# Designing a minibinder against a Bacteroidales shikimate kinase

The chosen surface of this shikimate kinase from Bacteroidales mixes hydrophobic side chains with many charged ones, especially arginines. A binder must cover the nonpolar patches without stranding the charges beside them. All structures and binding effects described here are computed, and none has been measured.

Target sequence: MKPIFLIGYMCSGKTTLGRALESRAGVTYIDLDDLIVEEQGMSVSEIFARMGEVEFRRLESEVLARVALLDNVVVGCGGGTACRSANMELMNSRGVTVWLEASRDRLLRRLLEGRAGRPLIASLPDDEVKRVMERDLERRREHYAKAGNRFDSSLLETADEVAATADLFIKKFNIPAKI

Starting binder, a 72-residue minibinder: MTLSEYKEEIRKLVLANDEEAFRELLKEFKQFVKEKIEKDDDDGIDFEELDDLNKIADPFRKVIEEEQKEEQ

Modelled complex:
Amino acid sequence: MKPIFLIGYMCSGKTTLGRALESRAGVTYIDLDDLIVEEQGMSVSEIFARMGEVEFRRLESEVLARVALLDNVVVGCGGGTACRSANMELMNSRGVTVWLEASRDRLLRRLLEGRAGRPLIASLPDDEVKRVMERDLERRREHYAKAGNRFDSSLLETADEVAATADLFIKKFNIPAKI
Amino acid sequence: MTLSEYKEEIRKLVLANDEEAFRELLKEFKQFVKEKIEKDDDDGIDFEELDDLNKIADPFRKVIEEEQKEEQ
Repeated sequence: MKPIFLIGYMCSGKTTLGRALESRAGVTYIDLDDLIVEEQGMSVSEIFARMGEVEFRRLESEVLARVALLDNVVVGCGGGTACRSANMELMNSRGVTVWLEASRDRLLRRLLEGRAGRPLIASLPDDEVKRVMERDLERRREHYAKAGNRFDSSLLETADEVAATADLFIKKFNIPAKI
Repeated sequence: MTLSEYKEEIRKLVLANDEEAFRELLKEFKQFVKEKIEKDDDDGIDFEELDDLNKIADPFRKVIEEEQKEEQ
């Protein structure tokens, strides 16, 4: 099975869905940033501090090109990865791209509930978070829409929702059973 | 300063492990973010870029959390 690339805004459910697919089907979930960190032996913060953003983006593209050659993987990409046209073209040429699109209410809830883990966002009022989120989605829509597929990731809040959503994804994309 | 210039300054302060300088920059940066959101200009702040900054500034996470508590 060619690689499946999960694309979408922050909190669209890439990690939750990717882990569920790995546990329920015959795929390995790869978070692109985690793989970069593992290969470099450095955190993202250390890579940025020592090497700069330009080098991080070069590493990102290099690792993406390598995982695109793998079989039976689901790759979680950062929200900005797909906004660089060369990365989107590579993913579309080598595998199946899926734009995870959750409802605005679900995205906002996830952003607000997760904002303690994002301290630079945590100080903003809820209405400001909503306004910025909606603008981000509008600005990024043209990039995410270049994915070959869309998938509704709104239902990922409970174990039952995650299981049902993962099973729908497995059926839609014909993901092979575990061996 | 632009968002890119803030990213570079944060990078330098992380490399230098200069917590006090970061604390002062953070105050300026929070005002910058507030103004960009309020003005709704073409250079508006993107949450994915702010999330990247959270990763870059991770060694100073406690400083960011302390400054937020002081604002309450």

Every swap is made in the binder, on the best design so far, and is judged against that design.

## E48→D and D51→A

Per the model, E48→D with D51→A probably lowers affinity. Beforehand, binder E48 in helix 3 lies against target Y9, M10, G79 and R140 and hydrogen-bonds to the M10 backbone. Binder D51 touches M10 and forms a salt bridge with target R118. Shortening one acid and removing the other could weaken both attachments, but the variant cannot be placed reliably. Both swaps are dropped.

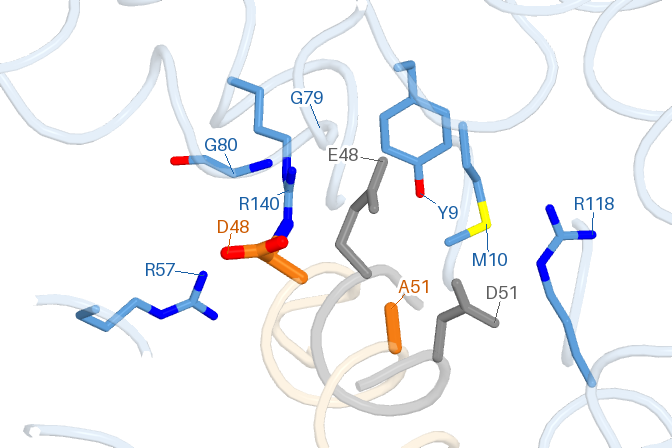
E48→D and D51→A near target Y9, M10, R118 and R140, with old side chains gray, new ones orange and target residues blue. Throughout, dashed lines are the polar contacts of just the one model drawn; some don't hold up in repeat predictions, and the text doesn't count them.

## K7→Y and F47→R

The pair K7→Y and F47→R falls far short of the best design so far in predicted binding. Binder K7 in helix 1 originally pairs with target E53, while F47 in helix 3 sits among target I121, L124, V129 and V132. Tyrosine cannot form the salt bridge, and arginine brings charge to a hydrophobic patch. Either could be costly, and no dependable complex emerges to distinguish them. Neither is kept.

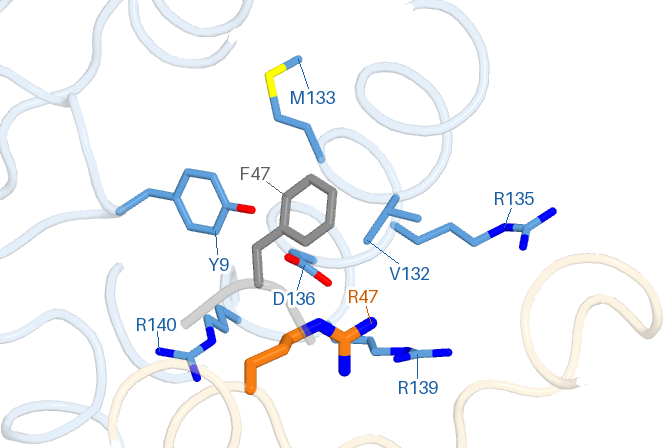
F47→R, with the variant overlaid on the earlier pose, near target V132, M133 and D136.

## F29→M and P59→K

Here F29→M and P59→K sharply reduce predicted binding. Binder F29 in helix 2 had rested on target L120, and the loop residue P59 on target S45. Both replacements are more flexible, which may loosen these contacts or the binder's own fold, although the new pose is too uncertain to tell. The starting design stays.

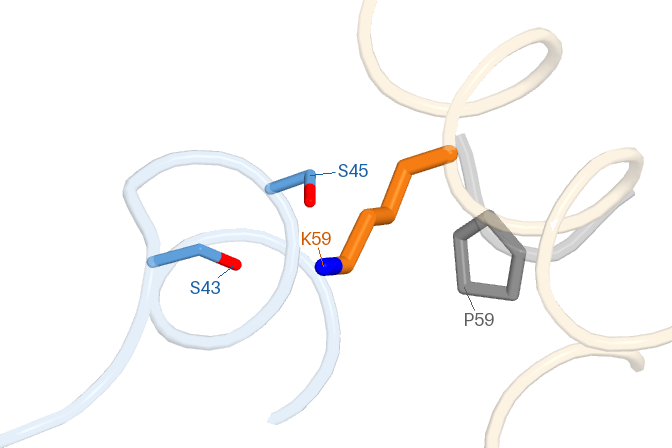
P59→K beside target S43 and S45.

## F47→L

On this prediction, F47→L would make binding stronger. Leucine keeps the contacts with target I121 and V132 and the backbone hydrogen bond to D136, but trades L124 and V129 for M133. Next door, binder E48 gains a salt bridge to target R140. The smaller hydrophobic side chain may let helix 3 settle more comfortably. L47 is carried forward.

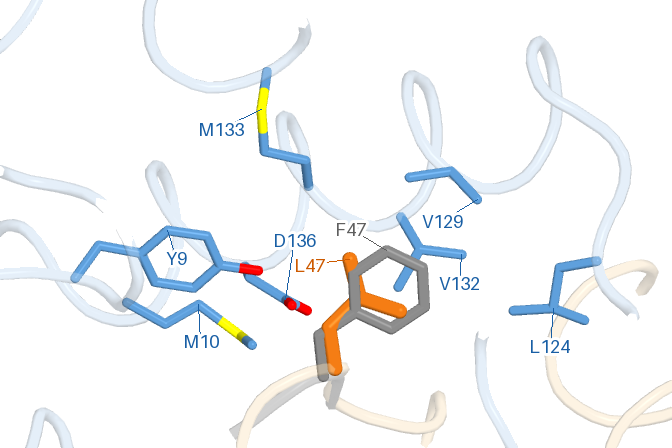
F47→L among target L124, V129, V132, M133 and D136.

## I56→L

If I56→L is introduced, binding is expected to stay about the same. Either residue at this helix 3 position touches target F48 and hydrogen-bonds to S45 through its backbone, so the site seems to accept both shapes. I56 remains for this round.

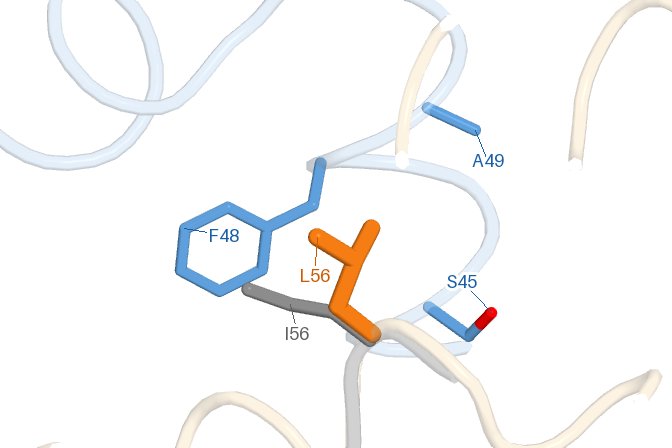
I56→L beside target S45, F48 and A49.

## L47→I

The model suggests that L47→I lowers affinity. Isoleucine still meets target V132 and M133, but exchanges I121 for M10. The preceding binder loop also loses backbone hydrogen bonds, from D42 and G44 to target R139 and from I45 to R135. Branching close to the backbone plausibly shifts this segment, despite the unchanged side-chain size. Leucine is retained.

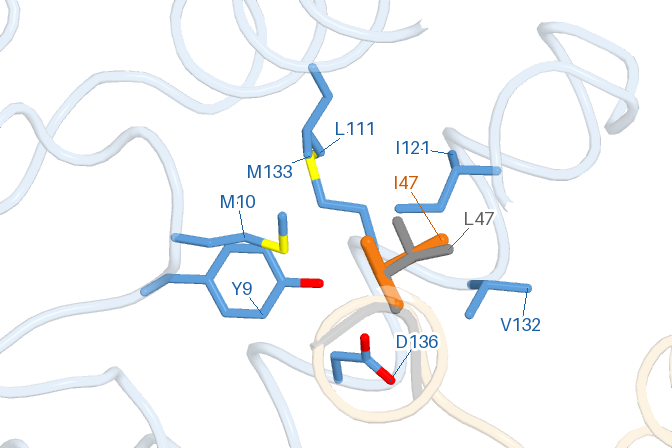
L47→I near target M10, I121, V132 and M133.

## L26→E and D42→S

Set against the best design so far, L26→E with D42→S performs far worse in predicted binding. Binder L26 in helix 2 grazes target L120, whereas glutamate makes no lasting contact. In the loop, D42's backbone hydrogen bond to target R139 gives way to a faint serine contact with R135. Binder K55 also loses its salt bridge to target D33. Replacing a leucine with a charge might disturb the binder's own packing, but the swaps are not tested separately. Both are discarded.

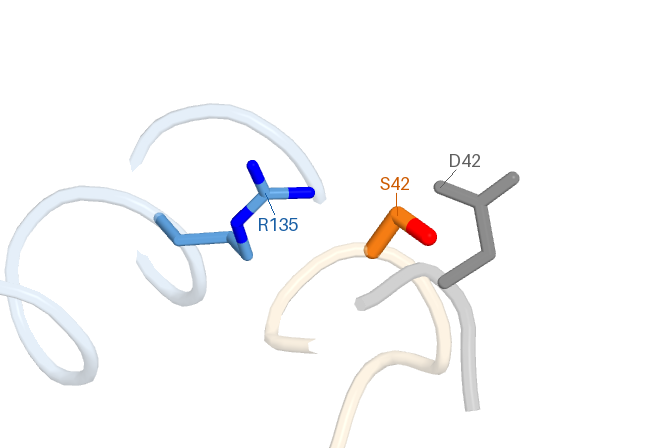
D42→S near target R135, with the old binder overlaid on the new pose.

## D51→N and I56→L

Here D51→N and I56→L hold predicted binding steady. Asparagine still lies against target M10 and R118, replacing the R118 salt bridge with a hydrogen bond. Binder L56 adds a contact with target A49, while E48 loses its salt bridge to R140. A neutral polar group therefore appears adequate at position 51. The pair is not adopted.

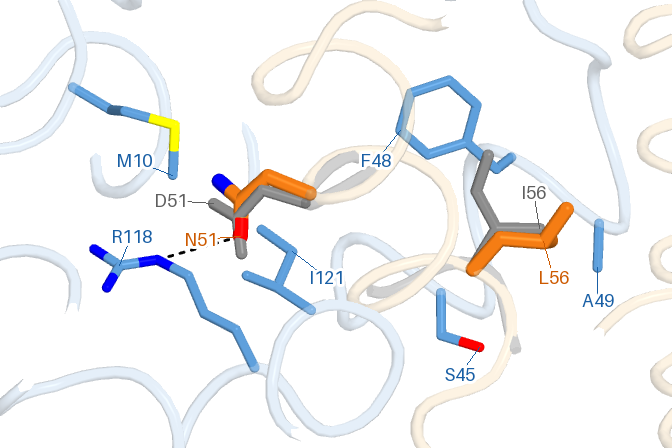
D51→N and I56→L near target M10, R118, F48 and A49.

## I45→G and N54→V

On this prediction, I45→G with N54→V would make binding much weaker. The backbone of binder loop residue I45 had bonded to target R135. N54, in helix 3, had nestled against target R118, P119 and L120, hydrogen-bonding to the L120 backbone. Glycine may slacken the loop, and valine has no polar side-chain group, but the model finds no trustworthy arrangement in which to check either idea. Neither swap survives.

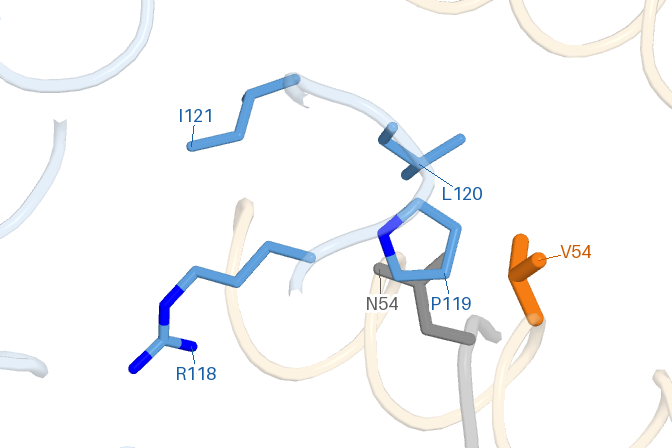
N54→V beside target R118, P119, L120 and I121.

## K30→L and Q68→V

With K30→L and Q68→V in the binder, binding is expected to improve. K30 in helix 2 has no persistent target contact, whereas leucine brushes target L120 and S123. In helix 4, valine keeps Q68's contact with target S123 but gives up its hydrogen bond to the P119 backbone. Binder E65 now touches P119. Nonpolar side chains may suit the edge of this hydrophobic stretch, though the credit cannot be divided. Both are carried forward.

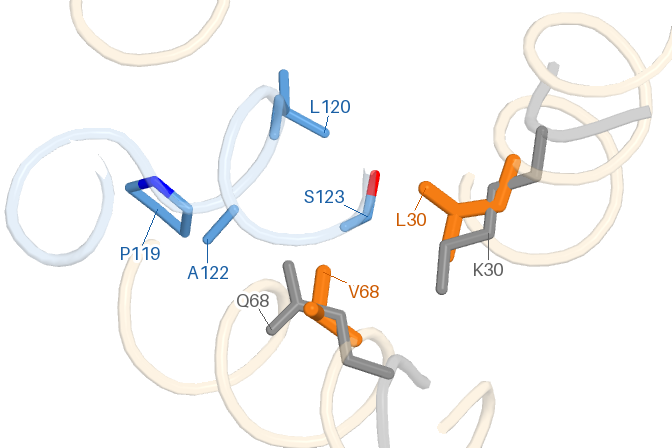
K30→L and Q68→V near target P119, L120, A122 and S123.

## D40→N and L47→A

Per the model, D40→N with L47→A probably lowers affinity a great deal. Binder loop residue D40 had formed a salt bridge with target R131, and L47 had covered target I121, V132 and M133. Asparagine removes the charge, and alanine is likely too small to fill the patch. With no credible pose, their separate effects are unknown. Both are set aside.

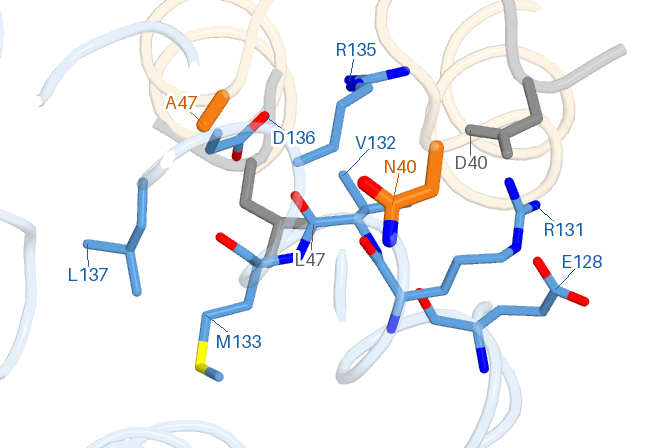
D40→N and L47→A, with the variant overlaid on the earlier pose, near target R131, V132 and M133.

## I37→A and I56→L

The combination of I37→A and I56→L outperforms the best design so far in predicted binding. Alanine in helix 2 keeps target L124 and a backbone hydrogen bond to R131, but no longer reaches E128 or V132. Binder L56 adds target A49 to its F48 contact. Elsewhere, binder V33 meets target L124 and the K39 backbone bonds to R135, while D40 loses R131. Since I56→L alone was neutral in an earlier background, reduced bulk at position 37 may be what helps, perhaps by letting helix 2 reseat. Both swaps are kept.

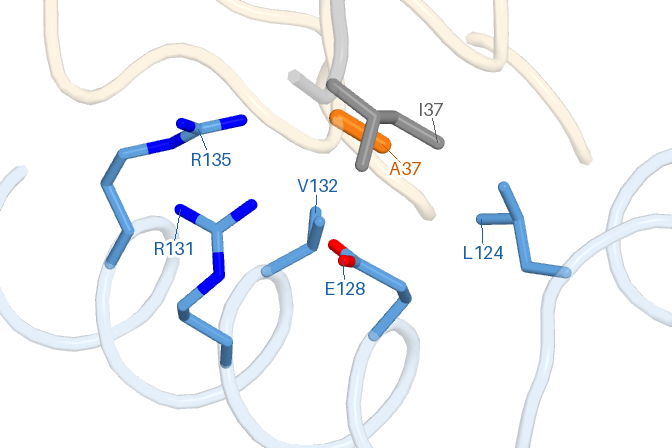
I37→A near target L124, E128, R131 and V132.

## G44→A and D58→E

Here G44→A and D58→E leave predicted binding about level. Both are binder loop positions. Before and after, residue 44 only skims target R135 and R139, and residue 58 only skims target S45. Such marginal contacts seem to tolerate small changes. Neither swap is taken up.

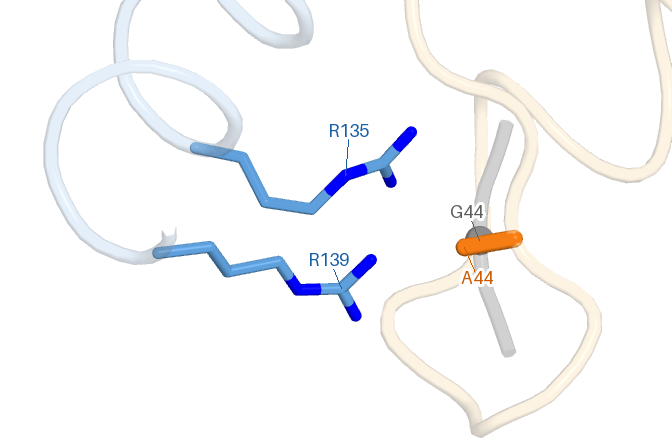
G44→A near target R135 and R139.

## K34→E and I64→V

On this prediction, K34→E with I64→V would weaken binding. In helix 2, the charge reversal moves a glancing contact from target S123 to L124. In helix 4, valine touches target P119 and L120 just as isoleucine does. The smaller side chain may cover them less fully, but the contacts do not clearly explain the decline. K34 and I64 stay.

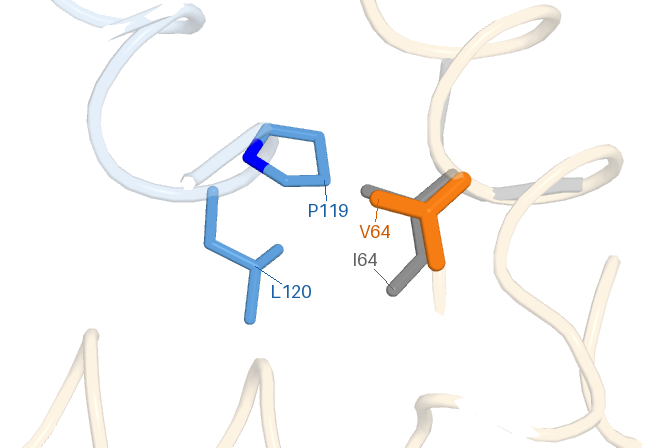
I64→V beside target P119 and L120.

## V33→I and D51→Q

If V33→I and D51→Q are introduced, binding is predicted to improve. Isoleucine in helix 2 keeps valine's contact with target L124 and offers more nonpolar surface. Glutamine still lies along target M10 and R118 but forgoes the salt bridge, again suggesting that position 51 needs no charge. Binder L15 also gains a contact with target A49. Neither swap is isolated, and both are kept.

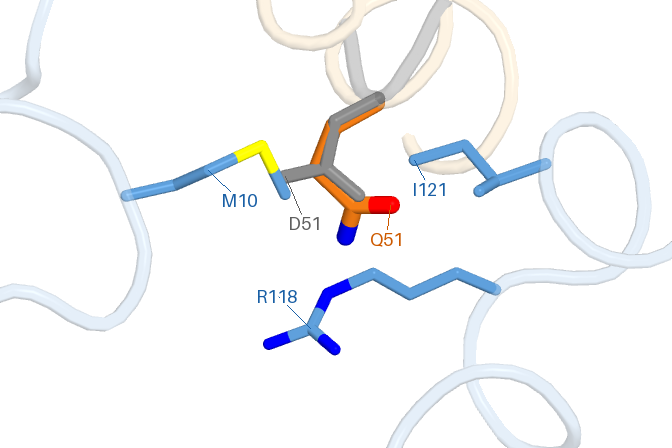
D51→Q near target M10, R118 and I121.

## The resulting design

The best design overall carries K30→L, V33→I, I37→A, F47→L, D51→Q, I56→L and Q68→V. Its predicted binding is far better than that of the starting binder, and its interface is modelled with confidence.

Final binder: MTLSEYKEEIRKLVLANDEEAFRELLKEFLQFIKEKAEKDDDDGIDLEELQDLNKLADPFRKVIEEEVKEEQ

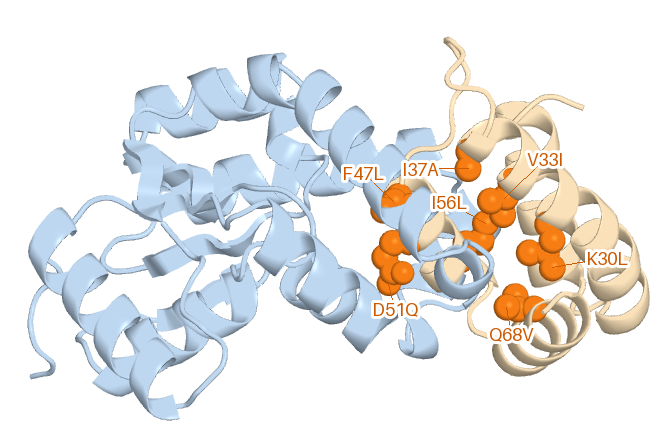
The final complex, with the target pale blue, the binder pale orange and side chains that differ from the start as orange spheres.

## What this target wants from a binder

The clearest predicted preference is at binder position 47, where leucine against target I121, V132 and M133 beats both phenylalanine and isoleucine. Around target P119 to L124, the predictions favor a nonpolar face made of binder F29, L30, I33, a small A37, I64 and V68, although this evidence comes from paired swaps. Position 56 accepts leucine or isoleucine against target F48, and position 51 accepts a neutral amide beside target M10 and R118.

The favored designs also retain polar anchors. Binder E48 and N54 bond to the backbone of target M10 and L120, respectively. In the final model, binder K7, D40, D46, D52 and K55 pair with target E53, R135, R140, R57 and D33, in that order.

The predictions disfavor variants with a charged or very small residue at binder position 47, an acid at 26 or 34, glycine at 45, a shortened E48, or the loss of N54 or P59. Each of these came with a second swap, so they are cautions rather than isolated effects.